The target is a sigma factor from Bacillales.

Target sequence: MDNDILVKKAQKGDGEAFIQLIRQYELILYRTAKQLGLKDEDIADLLQETVMTAFEKVNTLKKGQYFNTWICRILLNNCYRFMKKNKPLATMDETVLNNLSHQDFLTLELDEALTV

Starting minibinder: MNEEFEKFLTGLELALEYIETGDASEFIDYWRNNLSPFSKRLVLRYMRSSGLKVEEFERKVSR

Computed backbone of the complex, before any changes:
């Protein structure tokens, strides 16, 4: 999997390279959102928002080898924000609630890893 | 796997072809027949970020 080449092209404005990166990871992204218990209709919207955020921020990714971790982080942030807005905490699975409580800490650690 | 997400990605690909070639005909047909209102808003955001002037395109597809 040659993510470094595609990431560098996407960072230079190559939209086809960017979409090819997304297509390589779409199954992983879908499975990640599905594991949080989200419905397919919500997953579609969250995946699309994730793609747009990634497109706008791909220049901030310093090492292309971390693209998978980086875009999954964007997806998880979008999913957790959606769940906070649309689901009472009492109905959320204990795993989801633990992930929500770690959101700011996970973001800080991921940002530090991606800046190396 | 997710049909609406696949349609969105195809919409982005066709928008790129329109940006590169100036020929919107395939993109307009796909836009009208396959993209949800949510997907349309995101595709327009993508086109604006790419420097394309979308006002004429929007008039063509709002019919």
């Amino acid at each position: 999997m040659d993510n470094d080449i595609l990431v560098k092209k996407a960072q230079k404005g190559d939209g086809e390279a960017f979409i090819q990166l997304i297509r390589q990871y779409e199954l992983i992204l879908y499975r990640t959102a599905k594991q949080l218990g989200l419905k397919d209709e919500d997953i579609a919207d969250l995946l699309q928002e994730t793609v747009m955020t990634a497109f706008e921020k791909v220049n901030t990714l310093k090492k292309g080898q971390y693209f998978n971790t980086w875009i999954c982080r964007i997806l998880l942030n979008n999913c957790y924000r959606f769940m906070k807005k649309n689901k009472p905490l009492a109905t959320m699975d204990e795993t989801v609630l633990n992930n929500l409580s770690h959101q700011d800490f996970l973001t800080l650690e991921l940002d530090e890893a991606l800046t190396v | 796997m997710n049909e609406e997400f696949e349609k969105f990605l195809t919409g982005l690909e066709l928008a790129l072809e329109y940006i590169e070639t100036g020929d919107a005909s395939e993109f307009i047909d796909y836009w009208r027949n396959n993209l949800s209102p949510f997907s349309k808003r995101l595709v327009l955001r993508y086109m604006r970020s790419s420097g394309l002037k979308v006002e004429e395109f929007e008039r063509k597809v709002s019919r």

All structures and effects on binding described here come from calculation, not experiment.

The first variant is F5M+S39Y+L42W+Y46W. In the starting design, which is the initial baseline, F5 on the binder's helix 1 lies among target I22, E26, L47, Q48 and V51. On helix 3, S39 hydrogen-bonds to target Q48, L42 touches Q48 and M52, and Y46 touches M52 and F55. Predicted affinity is far lower, and no reliable binding mode emerges. Three enlarged side chains may crowd the helix 3 face, although their effects cannot be separated from that of F5M.

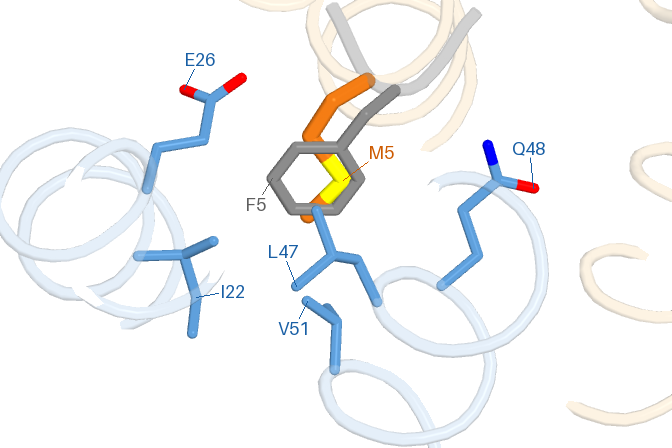
F5M, with the old side chain in gray, the new one in orange, and target I22, E26, L47, Q48 and V51 in blue. Throughout, dashed lines are the polar contacts of just the one model drawn; the text goes by what most predictions agree on, which may be fewer bonds.

In M1F+L16K+S39Q+R45K, the replaced M1 grazes target L27 and Y30, L16 rests against target G15, E16 and I19, and S39 bonds to Q48. Binder R45 touches target M52 and forms salt bridges with E49 and E56. The calculation strongly disfavors this variant and cannot place it with confidence. Lysine preserves the charge at position 45 but not arginine's hydrogen-bonding geometry, one of several possible costs.

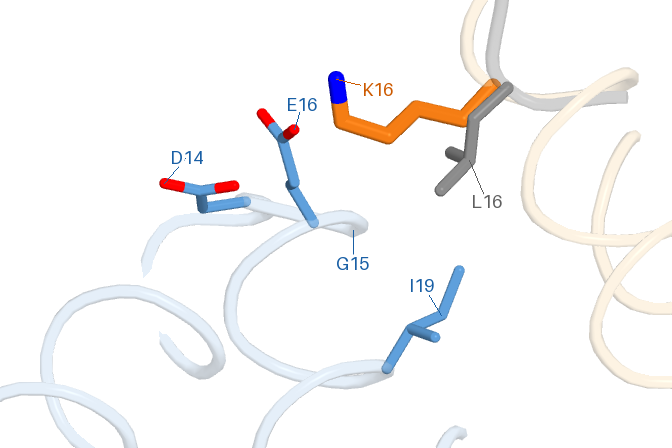
L16K beside target G15, E16 and I19.

M1S puts a small polar residue in place of the terminal methionine that brushes target L27 and Y30. Predicted affinity is higher, and this becomes the baseline. S1 makes a backbone-to-backbone hydrogen bond with target D40, while binder N2 loses contact with target A44. Because the bond uses main-chain atoms, serine probably helps indirectly, by letting the terminus settle near D40.

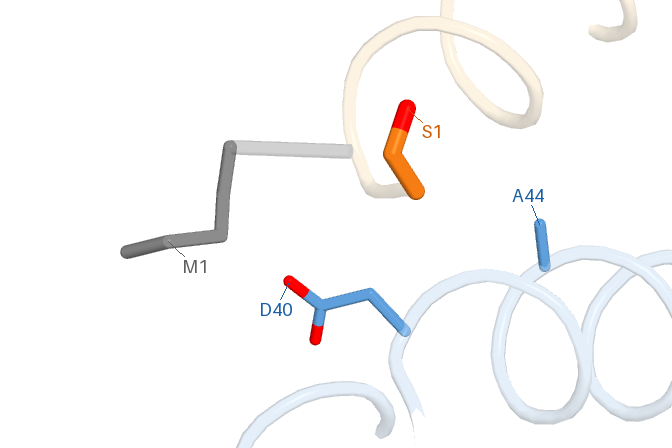
M1S with target D40 and A44.

L9D+R45M changes a helix 1 leucine lying against target I22 and R23, and the arginine that now touches target M52 and pairs with E56. It is strongly disfavored by the calculation, with no dependable complex. Aspartate would bring a charge next to nonpolar I22, and methionine cannot form a salt bridge. Either could account for the loss.

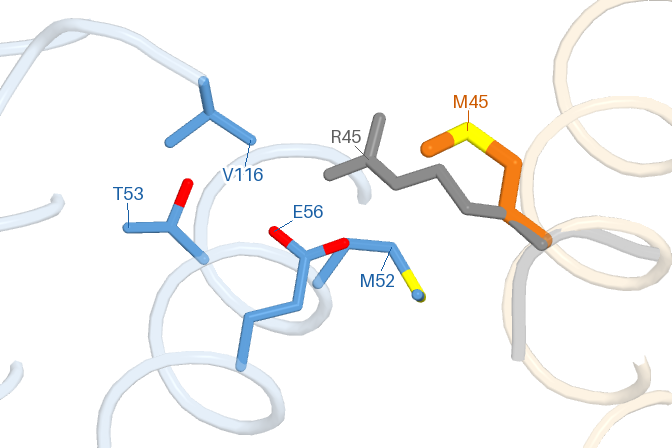
R45M near target M52, T53 and E56.

F5I+E6D+F8Y+F38P alters F5, in its site around target L47 and V51, and E6, which pairs with target R23 but lies near the like-charged E26. It also replaces F8, which covers target Q48, V51 and M52, and F38, which covers D45, Q48 and E49. Predicted affinity falls sharply, and the binder's placement is uncertain. Three phenylalanine contacts are disturbed at once, and proline may also distort helix 3.

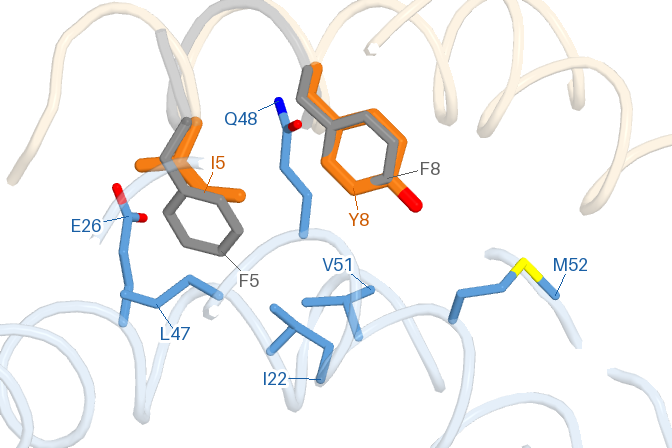
F5I and F8Y among target I22, E26, L47, Q48, V51 and M52.

F5M+F38K removes two of those rings, both of which touch target Q48. This variant is disfavored by the calculation. M5 retains target E26 and L47 but not I22, Q48 or V51, while K38 forms a salt bridge with target E49 and gives up D45 and Q48. The new ion pair apparently does not repay the lost packing.

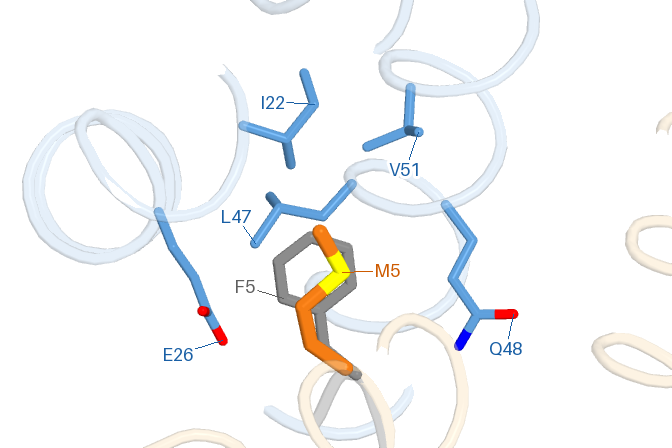
F5M surrounded by target I22, E26, L47, Q48 and V51.

Farther along helix 1, E13Y+L16W replaces a glutamate that touches target I19 and pairs with R23, and a leucine next to target G15 and E16. Predicted affinity is much lower. Y13 lies against target E16 and I19, and W16 keeps the leucine's neighbors while hydrogen-bonding to the backbone of target G13. Losing the salt bridge from position 13 may outweigh these additions, though contacts also shift on helix 3.

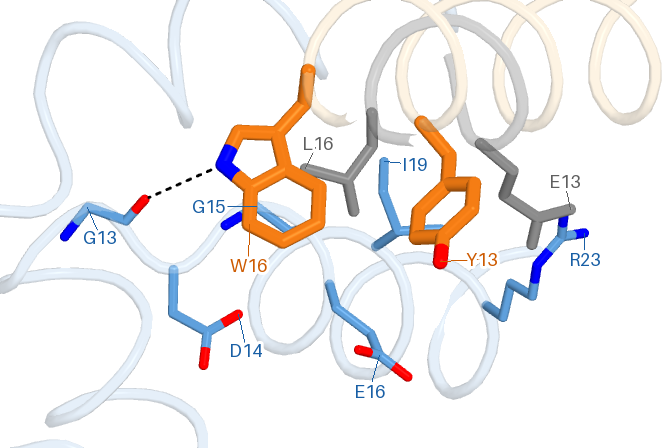
E13Y and L16W with target G13, G15, E16, I19 and R23.

S1M+Y18F+Y46L+L52V changes the serine bonded to target D40, the tyrosine on target M52 and F55, and two binder residues without consistent target contacts. The calculation disfavors the combination. L46 keeps both of the tyrosine's partners, whereas M1 lies against target E26 and L27 and lacks the D40 bond. Reversal of the earlier M1S gain is a plausible cause.

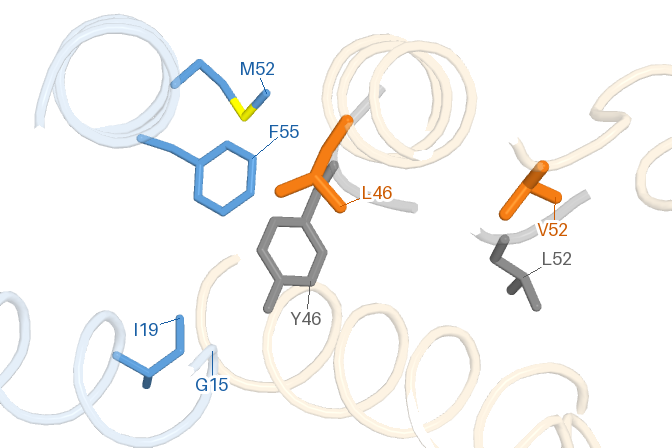
Y46L and L52V with target G15, I19, M52 and F55.

F5D exchanges the ring among target I22, E26, L47, Q48 and V51 for a short carboxylate. Predicted affinity drops steeply, and no well-defined complex is found. This single substitution shows how sensitive position 5 is. Aspartate would leave the site underfilled and put a negative charge among nonpolar groups, close to target E26.

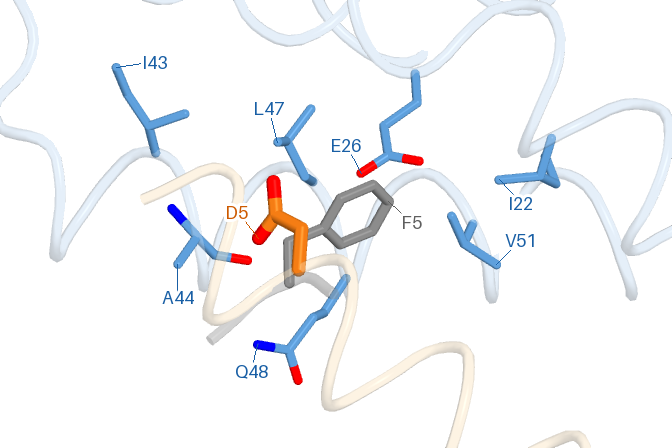
F5D amid target I22, E26, L47, Q48 and V51.

E6R+S39K introduces positive charges where the binder pairs with target R23 and hydrogen-bonds to target Q48. The pair is heavily disfavored by the calculation and yields no trustworthy structure. A long lysine may not fit where serine approaches Q48, but this variant alone cannot apportion the loss.

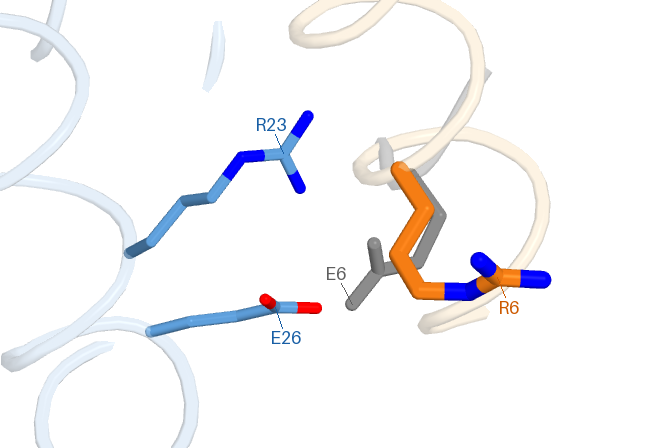
E6R with target R23 and E26.

S1K lengthens the terminal residue whose backbone bonds to target D40 and gives it a charged side chain. Predicted affinity is lower. K1 makes no lasting contact, although binder N2 regains target A44. The acidic D40 might seem a natural partner, yet no salt bridge forms, and the missing backbone bond may explain the decline.

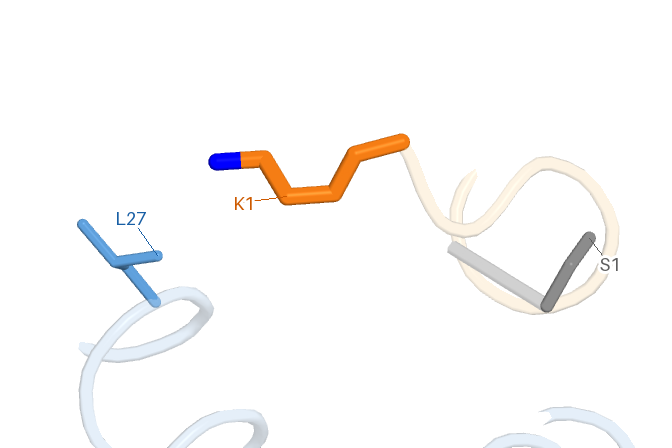
S1K with target L27.

L42M+S49A changes two helix 3 residues, the leucine on target Q48 and M52 and a serine against target F55. The calculation favors this variant, and both substitutions join M1S in the baseline. M42 touches only M52, A49 stays on F55, and the bond to the target's D40 backbone passes from binder S1 to N2. Alanine suits both a helix and an aromatic neighbor, and flexible methionine may adapt well to M52, so either could supply the gain.

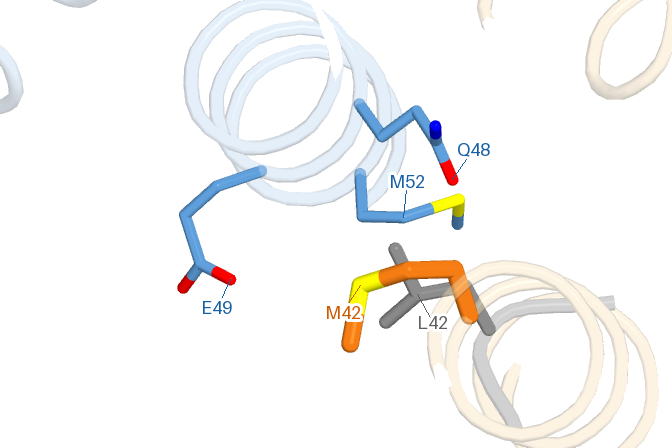
L42M beside target Q48, E49 and M52.

N2L replaces the asparagine that now bonds to the backbone of target D40 and touches Y30 and A44. The result is a far lower predicted affinity. L2 lies against target E26 and Y30. Binder S1 recovers its D40 bond, but E6 loses its salt bridge with target R23 and presses against E26. The polar amide seems to help position the start of helix 1 in a way that leucine cannot.

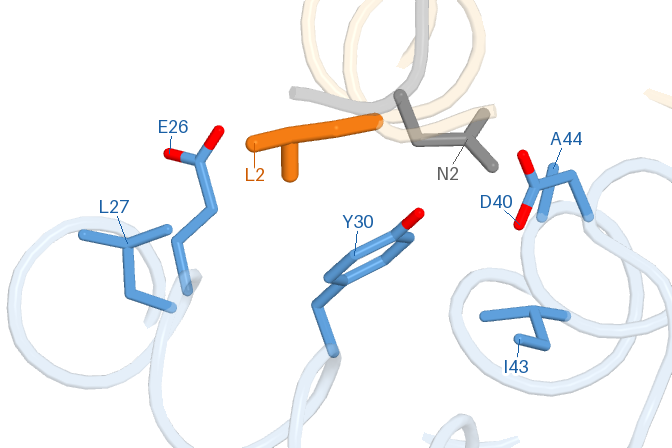
N2L with target E26, Y30, D40 and A44.

In F5E+L9M+L12I+A49E, the original F5 contacts target E26, L47, Q48 and V51, and L9 contacts I22 and R23. Binder L12 lightly meets target I19 and V51, and A49 rests on F55. This variant is strongly disfavored by the calculation, and the binder docks differently. E5 pairs with target R81, M9 and I12 meet target L76, and binder E49 meets target Q35. Glutamates at two nonpolar contacts probably make the original site unsuitable, so the new salt bridge is no sign of improvement.

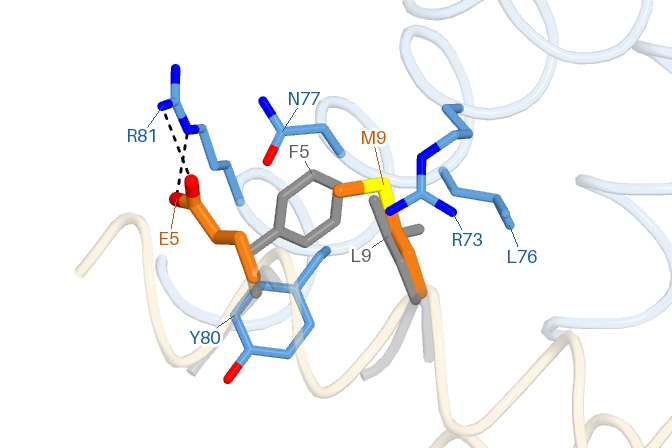
F5E and L9M with target R73, L76, N77, Y80 and R81.

T10A trims a helix 1 threonine that only skims target R23. Predicted affinity is essentially unchanged, and the baseline keeps T10. Alanine makes the same marginal contact, suggesting that this side chain contributes little to recognition.

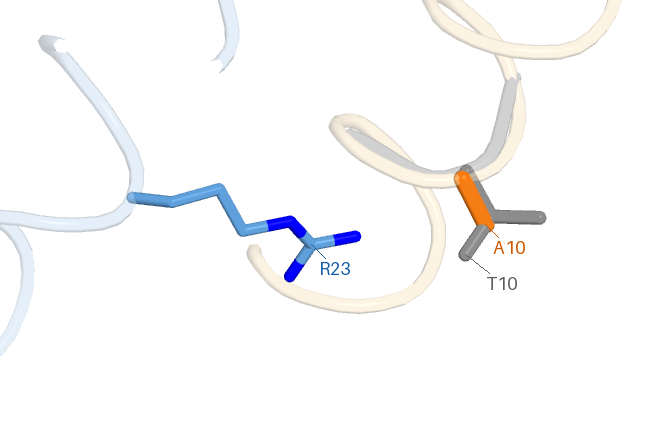
T10A near target R23.

F8N puts a small amide in place of the ring spanning target Q48, V51 and M52. Predicted affinity is far lower, with no convincing docked arrangement. Asparagine presumably cannot cover the nonpolar surface of V51 and M52, which points to F8 as an anchor alongside F5.

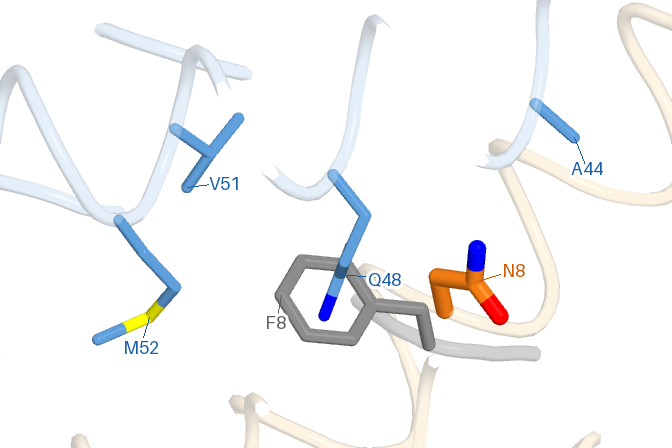
F8N facing target A44, Q48, V51 and M52.

E6R+L16V+F27L+Y46F changes the glutamate near target R23 and E26, the leucine on target G15 and E16, a helix 2 residue without regular target contact, and the tyrosine on target M52 and F55. Predicted affinity rises, and all four substitutions enter the baseline. R6 forms a salt bridge with target E26, V16 touches G15, and F46 keeps M52 and F55, while binder L27 remains out of contact. Binder F5 and L12 gain target I22 and I19, respectively, and N2 loses D40 and A44.

Turning repulsion from E26 into attraction is a reasonable explanation, though no substitution is isolated. Since arginine is acceptable at position 6 here, S39K becomes the likelier cause of the loss in E6R+S39K.

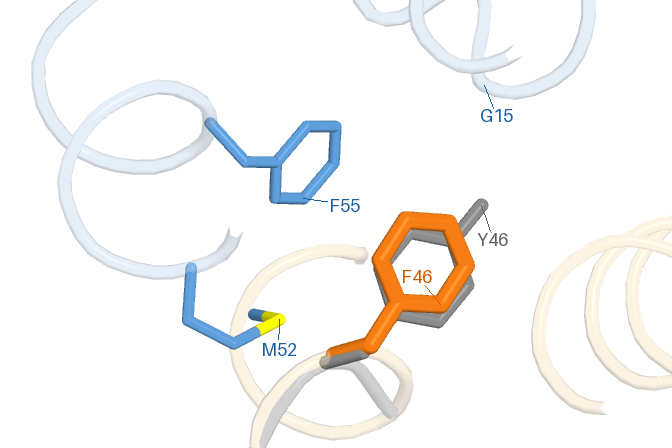
Y46F with target G15, M52 and F55.

F5M, now on its own, replaces the ring contacting target I22, E26, L47, Q48 and V51. The calculation shows no clear preference, and the baseline retains F5. M5 reaches only E26 and L47, so the contacts alone do not explain the tolerance. Comparison with F5D suggests that nonpolar bulk matters more than aromaticity. The earlier losses involving F5M may owe more to the accompanying substitutions, although the baselines differ.

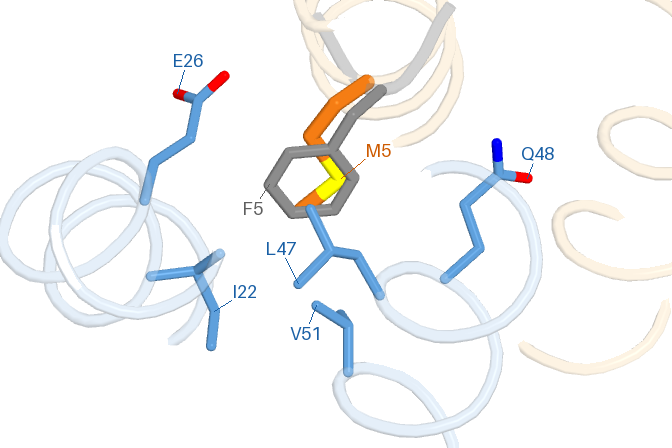
F5M against target I22, E26, L47, Q48 and V51.

The best design is M1S+E6R+L16V+F27L+L42M+Y46F+S49A. Its predicted affinity is far higher than that of the starting design, and its interface is modelled with confidence.

Final sequence: SNEEFRKFLTGLELAVEYIETGDASELIDYWRNNLSPFSKRMVLRFMRASGLKVEEFERKVSR

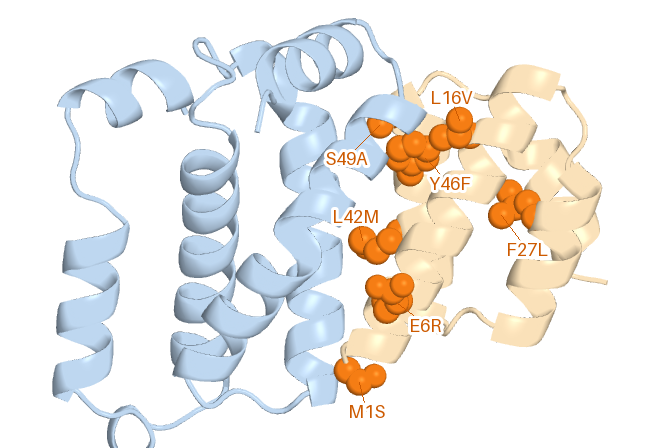
The final complex, with the target in pale blue, the binder in pale orange, and side chains that differ from the start as orange spheres.

For this target, the predictions favor a largely nonpolar face built from binder helices 1 and 3. Phenylalanine or methionine at position 5 and phenylalanine at 8 cover the region around target L47, Q48 and V51, and L9 and L12 extend the face to target I22 and I19. On helix 3, F38 lies over target D45 and Q48, while M42, F46 and A49 cover target M52 and F55.

Around this core, the favored design has a small residue at position 1, asparagine at 2 and serine at 39, the last bonding to target Q48. Its charges are complementary, with binder R6 meeting target E26, E13 meeting R23, and R45 meeting E49 and E56. The evidence for S39 and these charges comes only from combined substitutions.

The predictions argue most directly against aspartate at position 5, asparagine at 8, leucine at 2, and methionine or lysine at 1. With less certainty, they also disfavor enlarging S39, adding bulky aromatics along either helix, and placing acidic side chains against the target's nonpolar surface.